Designing a minibinder against a DUF4926 domain-containing protein

The binder covers a surface of β-strands and adjoining loops on a DUF4926 domain-containing protein from Cyanophyceae. Exposed leucines and valines lie there alongside several acidic side chains. Every structure and every effect on binding described here is computed, not measured.

Target sequence: MNETIKLLDVVALTEDLPEVNLYRGQVGTIVEILAGGKAFEVEFCDPSGRTYESLGLQPEQFIVLYFAPVSRAYSSFQVNEPR

Starting binder, a helical protein of 94 residues: DLEAIRRVLEELRRFYAENALPLRIVRRLRKGEEADPKLSREEVKRQLEELYRKMEEIIRNNAEVLGRYGSLVPAFKVFLNTFKAAGEILKELN

A model of the two together, with the target as the first chain:
Amino acid sequence: MNETIKLLDVVALTEDLPEVNLYRGQVGTIVEILAGGKAFEVEFCDPSGRTYESLGLQPEQFIVLYFAPVSRAYSSFQVNEPR
Amino acid sequence: DLEAIRRVLEELRRFYAENALPLRIVRRLRKGEEADPKLSREEVKRQLEELYRKMEEIIRNNAEVLGRYGSLVPAFKVFLNTFKAAGEILKELN
């Protein structure tokens, strides 16, 4: 479970939202924190980078994606320690 | 460089936190919705002009990173597309 959901975090839908033509796996970006942190405005872009939808979503409707690199020289010792 | 990307991302996070209202106005106007029920056309224009100027400054100060990674980092794509949209909206409000 993600510890903190932040502005500009990249997220992916975990459920289909056919009424707005969005489906599980589609990737968006958090652009506004709503309802005191209980909801988040997520903006979805097509492959060309154009925004085609934005809407408020609950944390249960998406997962936060990470792209931080893992140090190859020390990946087994430091990065993503279970503790 | 990942460090440079992280620094720009942090700056954009602060920008999005500090400018929620005009950023929401851009999103609403792009969807064909009313900008804000409490703001006059002139105040909407003023909000967007200030937003646009701030975005220009961020782009100018981070031109190399945004130029190199603007199509690769999702947050940078969103920011740059919002900048274009704001400019188009301001042109229409004149």

In the starting model, binder helix 1 lays Leu9, Arg13 and Tyr16 against target Leu8. Helix 2 pairs Arg24 and Arg27 with target Glu32, while helix 4 sets Pro74, Ala75 and Val78 against target Val10, Leu8 and Thr29, respectively. Each variant is made from, and compared with, the best design so far, called the template.

Variant 1. Y16A in helix 1 and R27Q in helix 2 are together predicted to be strongly deleterious. In the template, Tyr16 covers target Leu7, Leu8 and Val31, while Arg27 rests on Val31 and forms a salt bridge with target Glu32. The variant cannot be placed reliably on the target. Losing both an aromatic cover and a complementary charge is a plausible cause, though the effects cannot be separated.

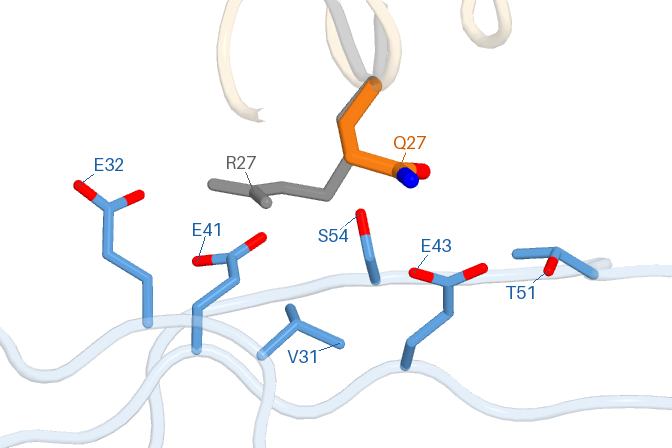
R27Q is overlaid on the template's pose near target Val31, Glu32 and Glu41, with the old side chain gray, the new one orange and target residues blue. These views use one predicted model apiece and draw its polar contacts as dashes; the discussion ignores those that don't recur across predictions.

Variant 2. With A20R in helix 2 and A75P in helix 4, the modelled interface improves. Ala20 only grazes target Glu32, whereas Arg20 lies against it, forms a salt bridge with it and hydrogen-bonds to the backbone of target Ile33. Pro75 keeps alanine's contact with target Leu8 and adds Val10, as suits a compact nonpolar ring. Either substitution could account for the gain, and both enter the template.

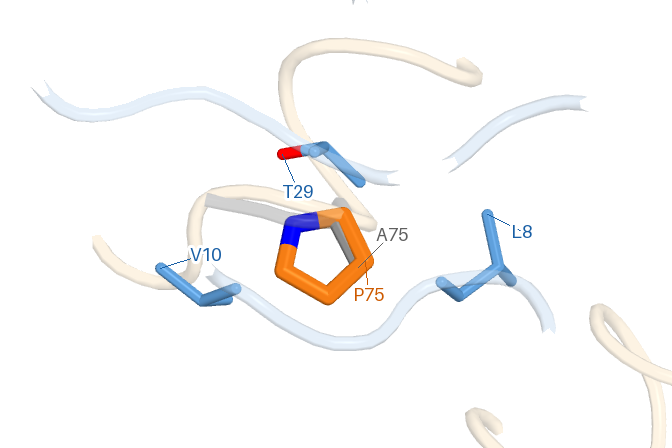
A75P is shown with target Leu8, Val10 and Thr29.

Variant 3. R20Y is predicted to be neutral. Tyrosine still leans on target Glu32, but gives up the salt bridge and the hydrogen bond to the Ile33 backbone. Those polar contacts therefore seem dispensable, perhaps because binder Arg24 and Arg27 already pair with Glu32. The template keeps Arg20.

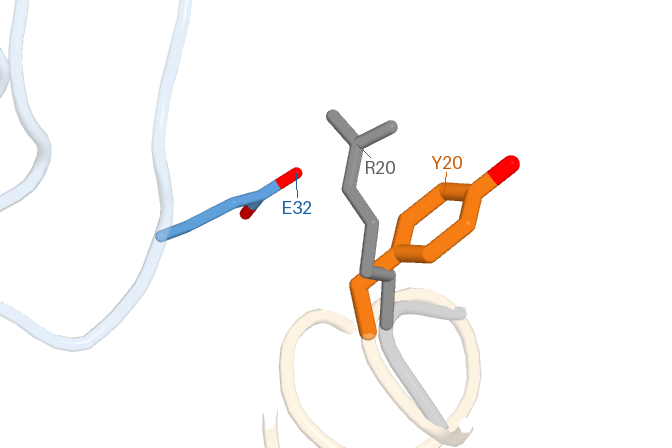
R20Y is shown beside target Glu32, with the template overlaid on the variant's pose.

Variant 4. Combining Y16H in helix 1 with K77R in helix 4 gives a design that ranks lower. His16 retains target Leu8 but no longer reaches Leu7 or Val31, suggesting that a smaller, more polar ring covers this hydrophobic patch less well. Arg77 may also contribute: it loses lysine's packing against target Cys45 and only brushes Gly49.

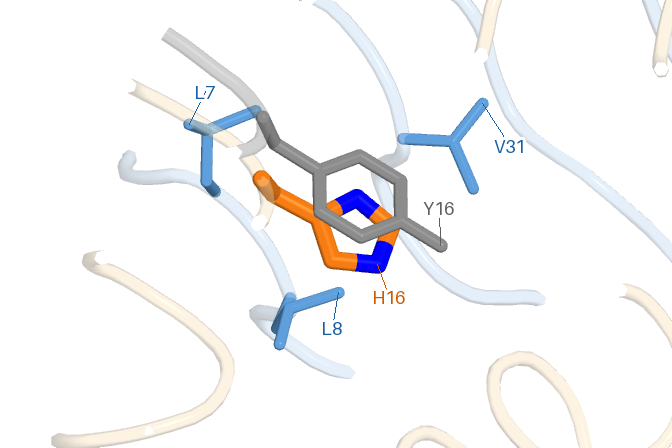
Y16H is shown with target Leu7, Leu8 and Val31.

Variant 5. R20P in helix 2 and R46E in helix 3 are predicted to be harmless as a pair, but bring no gain and are not kept. Pro20 has only a glancing contact with target Glu32, position 46 has no lasting contact in either form, and binder Val78 picks up target Glu43. Arg20 again looks replaceable, which points indirectly to Pro75 as the source of the gain in variant 2, without proving it.

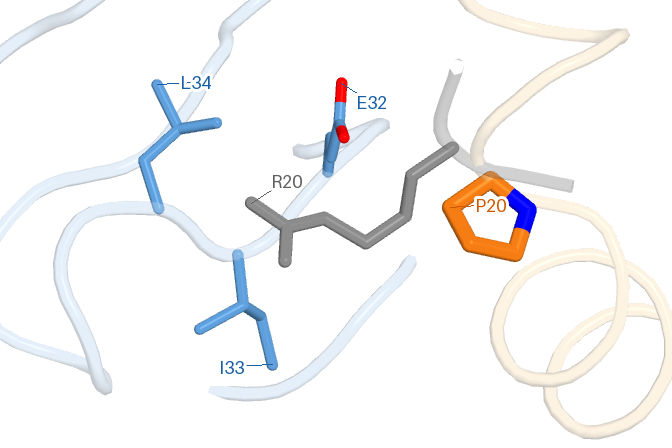
R20P is shown near target Glu32, Ile33 and Leu34.

Variant 6. R13D in helix 1 and K31L in helix 2 make the modelled interface deteriorate sharply. Arg13 in the template lies along target Lys6, Leu7 and Leu8, hydrogen-bonds to the Leu7 backbone and pairs with Asp9, despite the nearby positive charge of Lys6. Binder Lys31 hydrogen-bonds to the backbone of target Ser54. No dependable bound arrangement emerges for the variant. Aspartate would be expected to repel Asp9, and a leucine side chain cannot donate a hydrogen bond, so both may contribute.

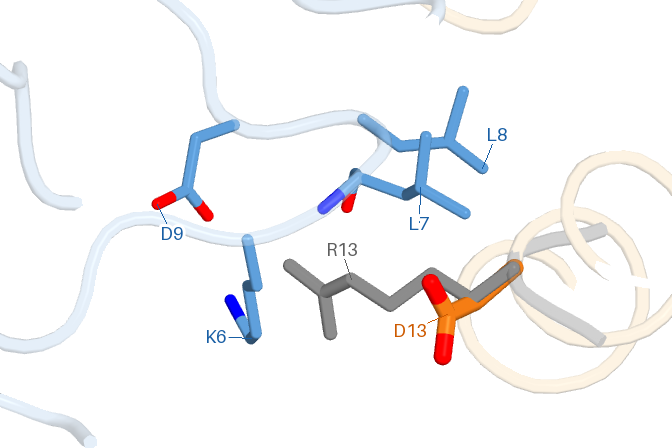
R13D is shown with target Lys6, Leu7, Leu8 and Asp9.

Variant 7. V73F, in the loop before helix 4, is predicted to be strongly beneficial and joins the template. Val73 has no persistent partner, while Phe73 just reaches target Phe67. Elsewhere, binder Lys31 gains a hydrogen bond to target Ser54, and binder Pro75 meets target Thr29. So light an aromatic contact does not explain so large a gain; the bulkier side chain may help seat the neighbouring helices.

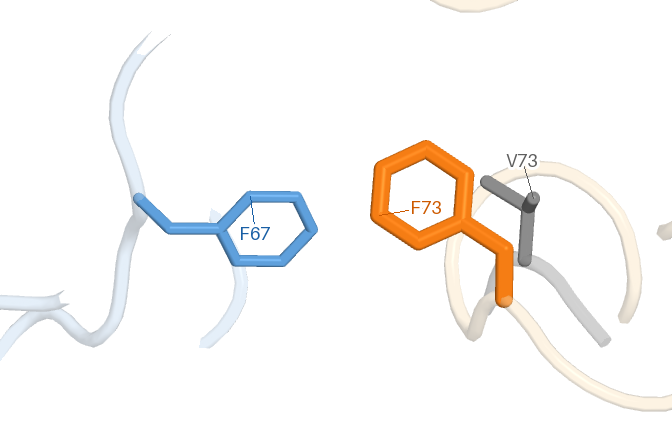
V73F is shown beside target Phe67.

Variant 8. The helix 2 pair R27V and K31I ranks far lower. In the template, Arg27 lies across target Val31 and Glu41 and pairs with Glu32, while Lys31 both touches and hydrogen-bonds to target Ser54. The variant's position on the target is uncertain. Short, β-branched hydrophobic residues cannot reproduce these polar interactions, and they may also suit the helix less well.

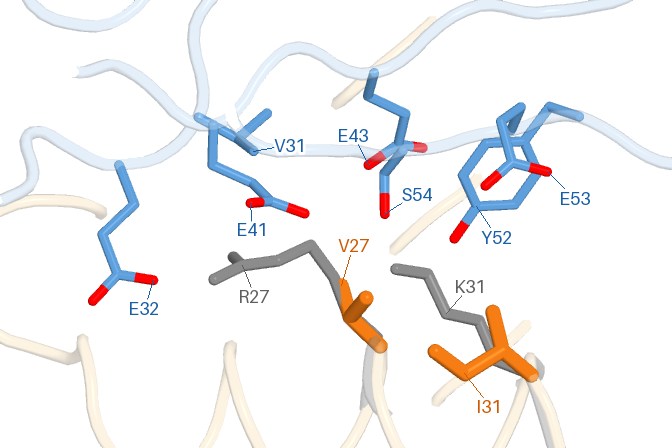
R27V and K31I are overlaid on the template's pose near target Val31, Glu32, Glu41 and Ser54.

Variant 9. At the same positions, R27Y and K31L are predicted to be very harmful. Again the model gives no trustworthy placement. Tyrosine offers bulk and leucine favors helices, yet neither can restore the salt bridge to target Glu32 or lysine's hydrogen bonds to Ser54. Lost charge and hydrogen bonding thus explain both variants more readily than size or branching does.

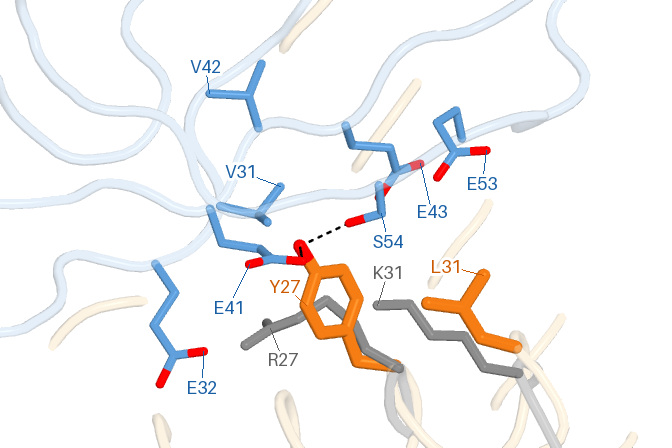
R27Y and K31L are shown with target Val31, Glu32, Glu41, Glu53 and Ser54.

Variant 10. T82I, in helix 4, is predicted to be deleterious. Thr82 sits at the fringe of target Glu43, whereas Ile82 makes no consistent contact, and binder Lys31 loses its added hydrogen bond to target Ser54. A small polar residue may suit this acidic edge better, although the faint local contact explains little.

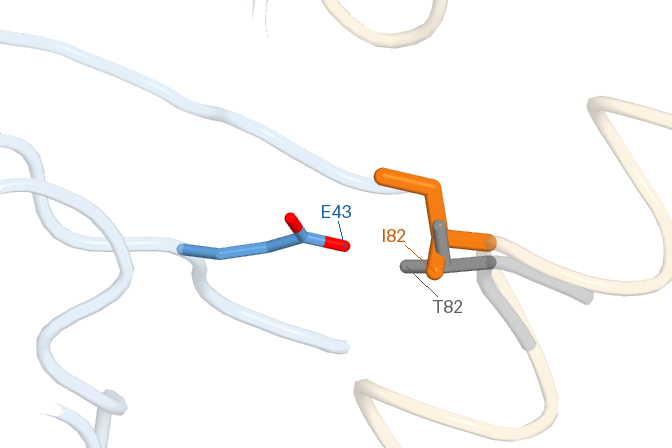
T82I is shown beside target Glu43.

Variant 11. With L12Y in helix 1 and R30E in helix 2, the modelled interface deteriorates greatly. Tyr12 engages target Leu8 more fully than leucine does, and binder Asn81 gains a hydrogen bond to target Thr51. However, the salt bridge from Arg30 to target Glu43 gives way to neighbouring negative charges, and binder Lys31 loses a hydrogen bond to target Ser54. Repulsion is the likeliest explanation, though a cost from Tyr12 cannot be excluded.

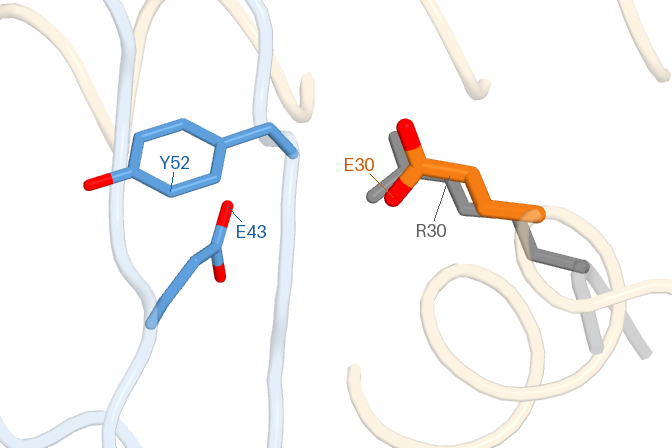
R30E is shown with target Glu43 and Tyr52.

Variant 12. L2M in helix 1 and K77Y in helix 4 are predicted to be helpful, and both are carried forward. Met2 settles against target Pro69, which Leu2 only skims in this template. Lys77 has no stable partner here, whereas Tyr77 spreads over target Cys45, Asp46 and Pro47, a plausible platform for a flat ring. Binder Lys31 trades a hydrogen bond to target Ser54 for packing on Tyr52 and a salt bridge with Glu53. Binder Asn81 gains a hydrogen bond to the target Asp46 backbone, while Pro75 leaves target Thr29. The credit belongs to the pair.

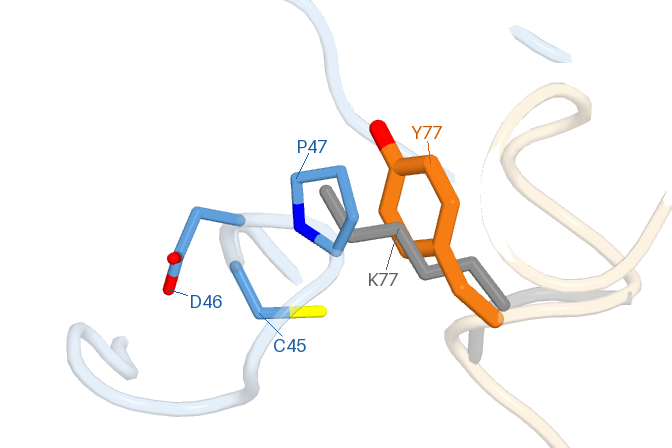
K77Y is shown with target Cys45, Asp46 and Pro47.

Variant 13. A design carrying F73W in the loop and N81K in helix 4 ranks lower. Trp73 extends beyond target Phe67 to Ala68 and Pro69. Lys81 lies against target Cys45 and Pro47, hydrogen-bonding to the backbone of Pro47 instead of Asp46. Binder Leu12 and Tyr69 also gain contacts, but Met2, Tyr77 and Val78 lose target Pro69, Cys45 and Thr29, respectively. The larger side chains may make their contacts at the expense of well-placed neighbours.

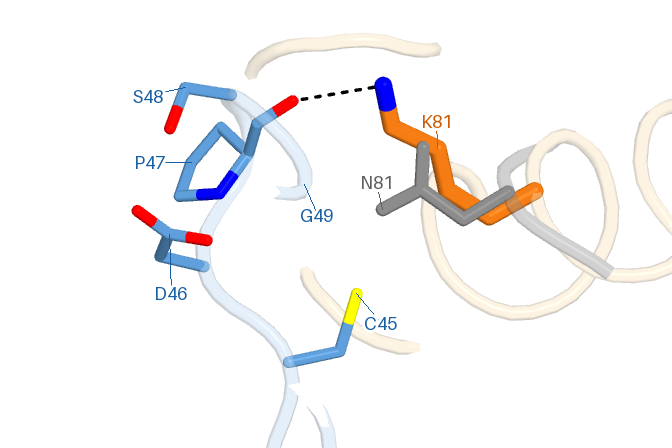
N81K is shown along the target segment from Cys45 to Gly49.

Variant 14. R30H in helix 2 and P75E in helix 4 are predicted to be highly deleterious. His30 only brushes target Thr51, forfeiting arginine's salt bridge with Glu43 and its packing on Tyr52. Binder Lys31 also loses target Tyr52 and Glu53, although Val78 gains target Glu43 and Cys45. Glu75 still touches target Leu8 and Val10, but a carboxylate against nonpolar side chains probably pays a price for shedding water. Either substitution could be costly.

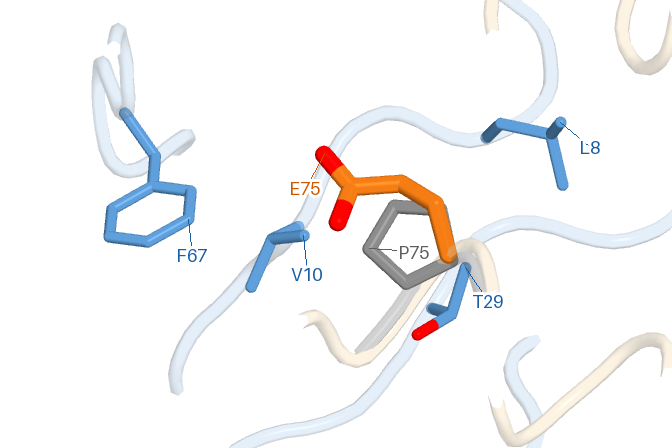
P75E is shown with target Leu8, Val10, Thr29 and Phe67.

Variant 15. After M2F in helix 1 and V78R in helix 4, the modelled interface deteriorates severely. Phe2 does not keep methionine's contact with target Pro69. Arg78 retains target Thr29 and adds Cys45, and binder Arg30 and Tyr77 find new hydrogen bonds. Yet Arg30 loses target Glu43 and Tyr52, and binder Arg27 loses target Glu41. The long arginine may disturb helix 2, though its effect is not isolated from that of Phe2.

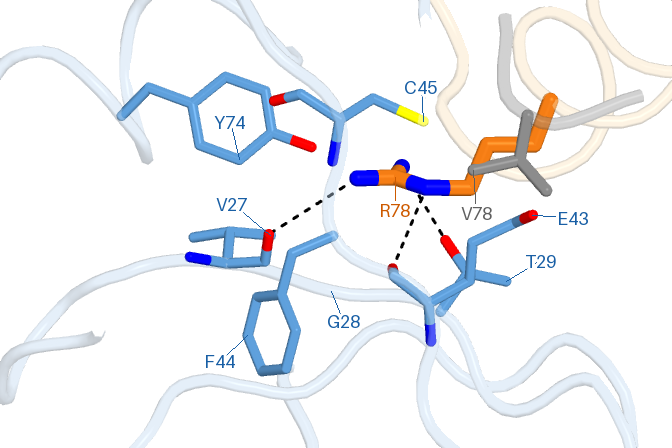
V78R is shown with target Val27, Thr29, Glu43 and Cys45.

Variant 16. R13M in helix 1 combined with R27T in helix 2 ranks much lower. Met13 preserves packing on target Lys6 and Leu8 and removes the like charge near Lys6, but loses the Asp9 salt bridge and the hydrogen bond to the Leu7 backbone. Thr27 gives up target Val31 and Glu32 and only grazes Glu41, Tyr52 and Ser54. Binder Lys31 and Phe73 also lose packing on target Tyr52 and Phe67, respectively. The remaining nonpolar contact apparently cannot replace the arginines' reach and charge.

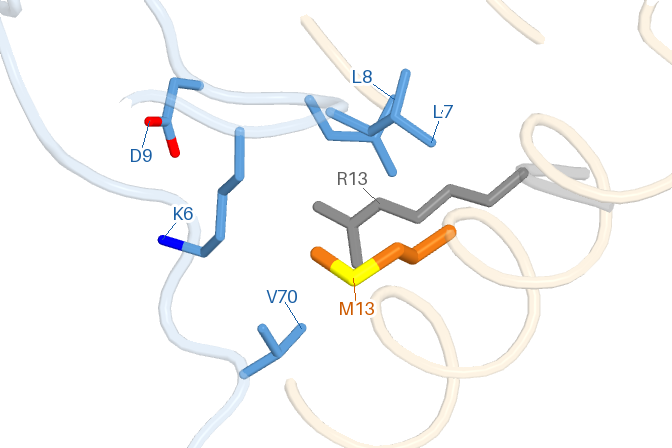
R13M is shown with target Lys6, Leu7, Leu8 and Asp9.

The best design overall is variant 12, which carries L2M, A20R, V73F, A75P and K77Y. It ranks far higher than the starting binder, and its interface is predicted with confidence.

Final binder: DMEAIRRVLEELRRFYAENRLPLRIVRRLRKGEEADPKLSREEVKRQLEELYRKMEEIIRNNAEVLGRYGSLFPPFYVFLNTFKAAGEILKELN

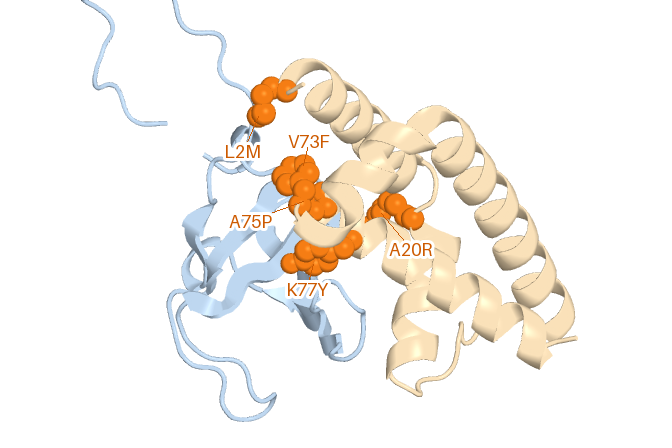
The final complex is shown with the target in pale blue, the binder in pale orange and the side chains that differ from the start as orange spheres.

The predictions favor long, positively charged binder side chains facing the target's acidic residues: Arg13 at Asp9, Arg27 at Glu32, Arg30 at Glu43, and Lys31 at Glu53 and the Ser54 backbone. Every variant replacing one of these ranks far lower, although each carries a second substitution. Binder Arg24 also pairs with target Glu32 but is untested, while position 20 accepts tyrosine or proline as well as arginine.

For packing, the models favor aromatic binder residues, with Tyr16 over target Leu8 and Val31, Phe73 beside target Phe67, and Tyr77 along target Cys45 to Pro47. Of these, only Phe73 has an isolated predicted benefit. Binder Leu9 and the compact Pro74, Pro75 and Val78 cover target Leu8, Val10 and Thr29, and binder Met2 reaches target Pro69. The predictions argue against removing or reversing the key positive charges, shrinking Tyr16, putting charge at binder positions 75 or 78, or replacing Thr82 with isoleucine. They also disfavor added bulk that makes new contacts while displacing existing ones.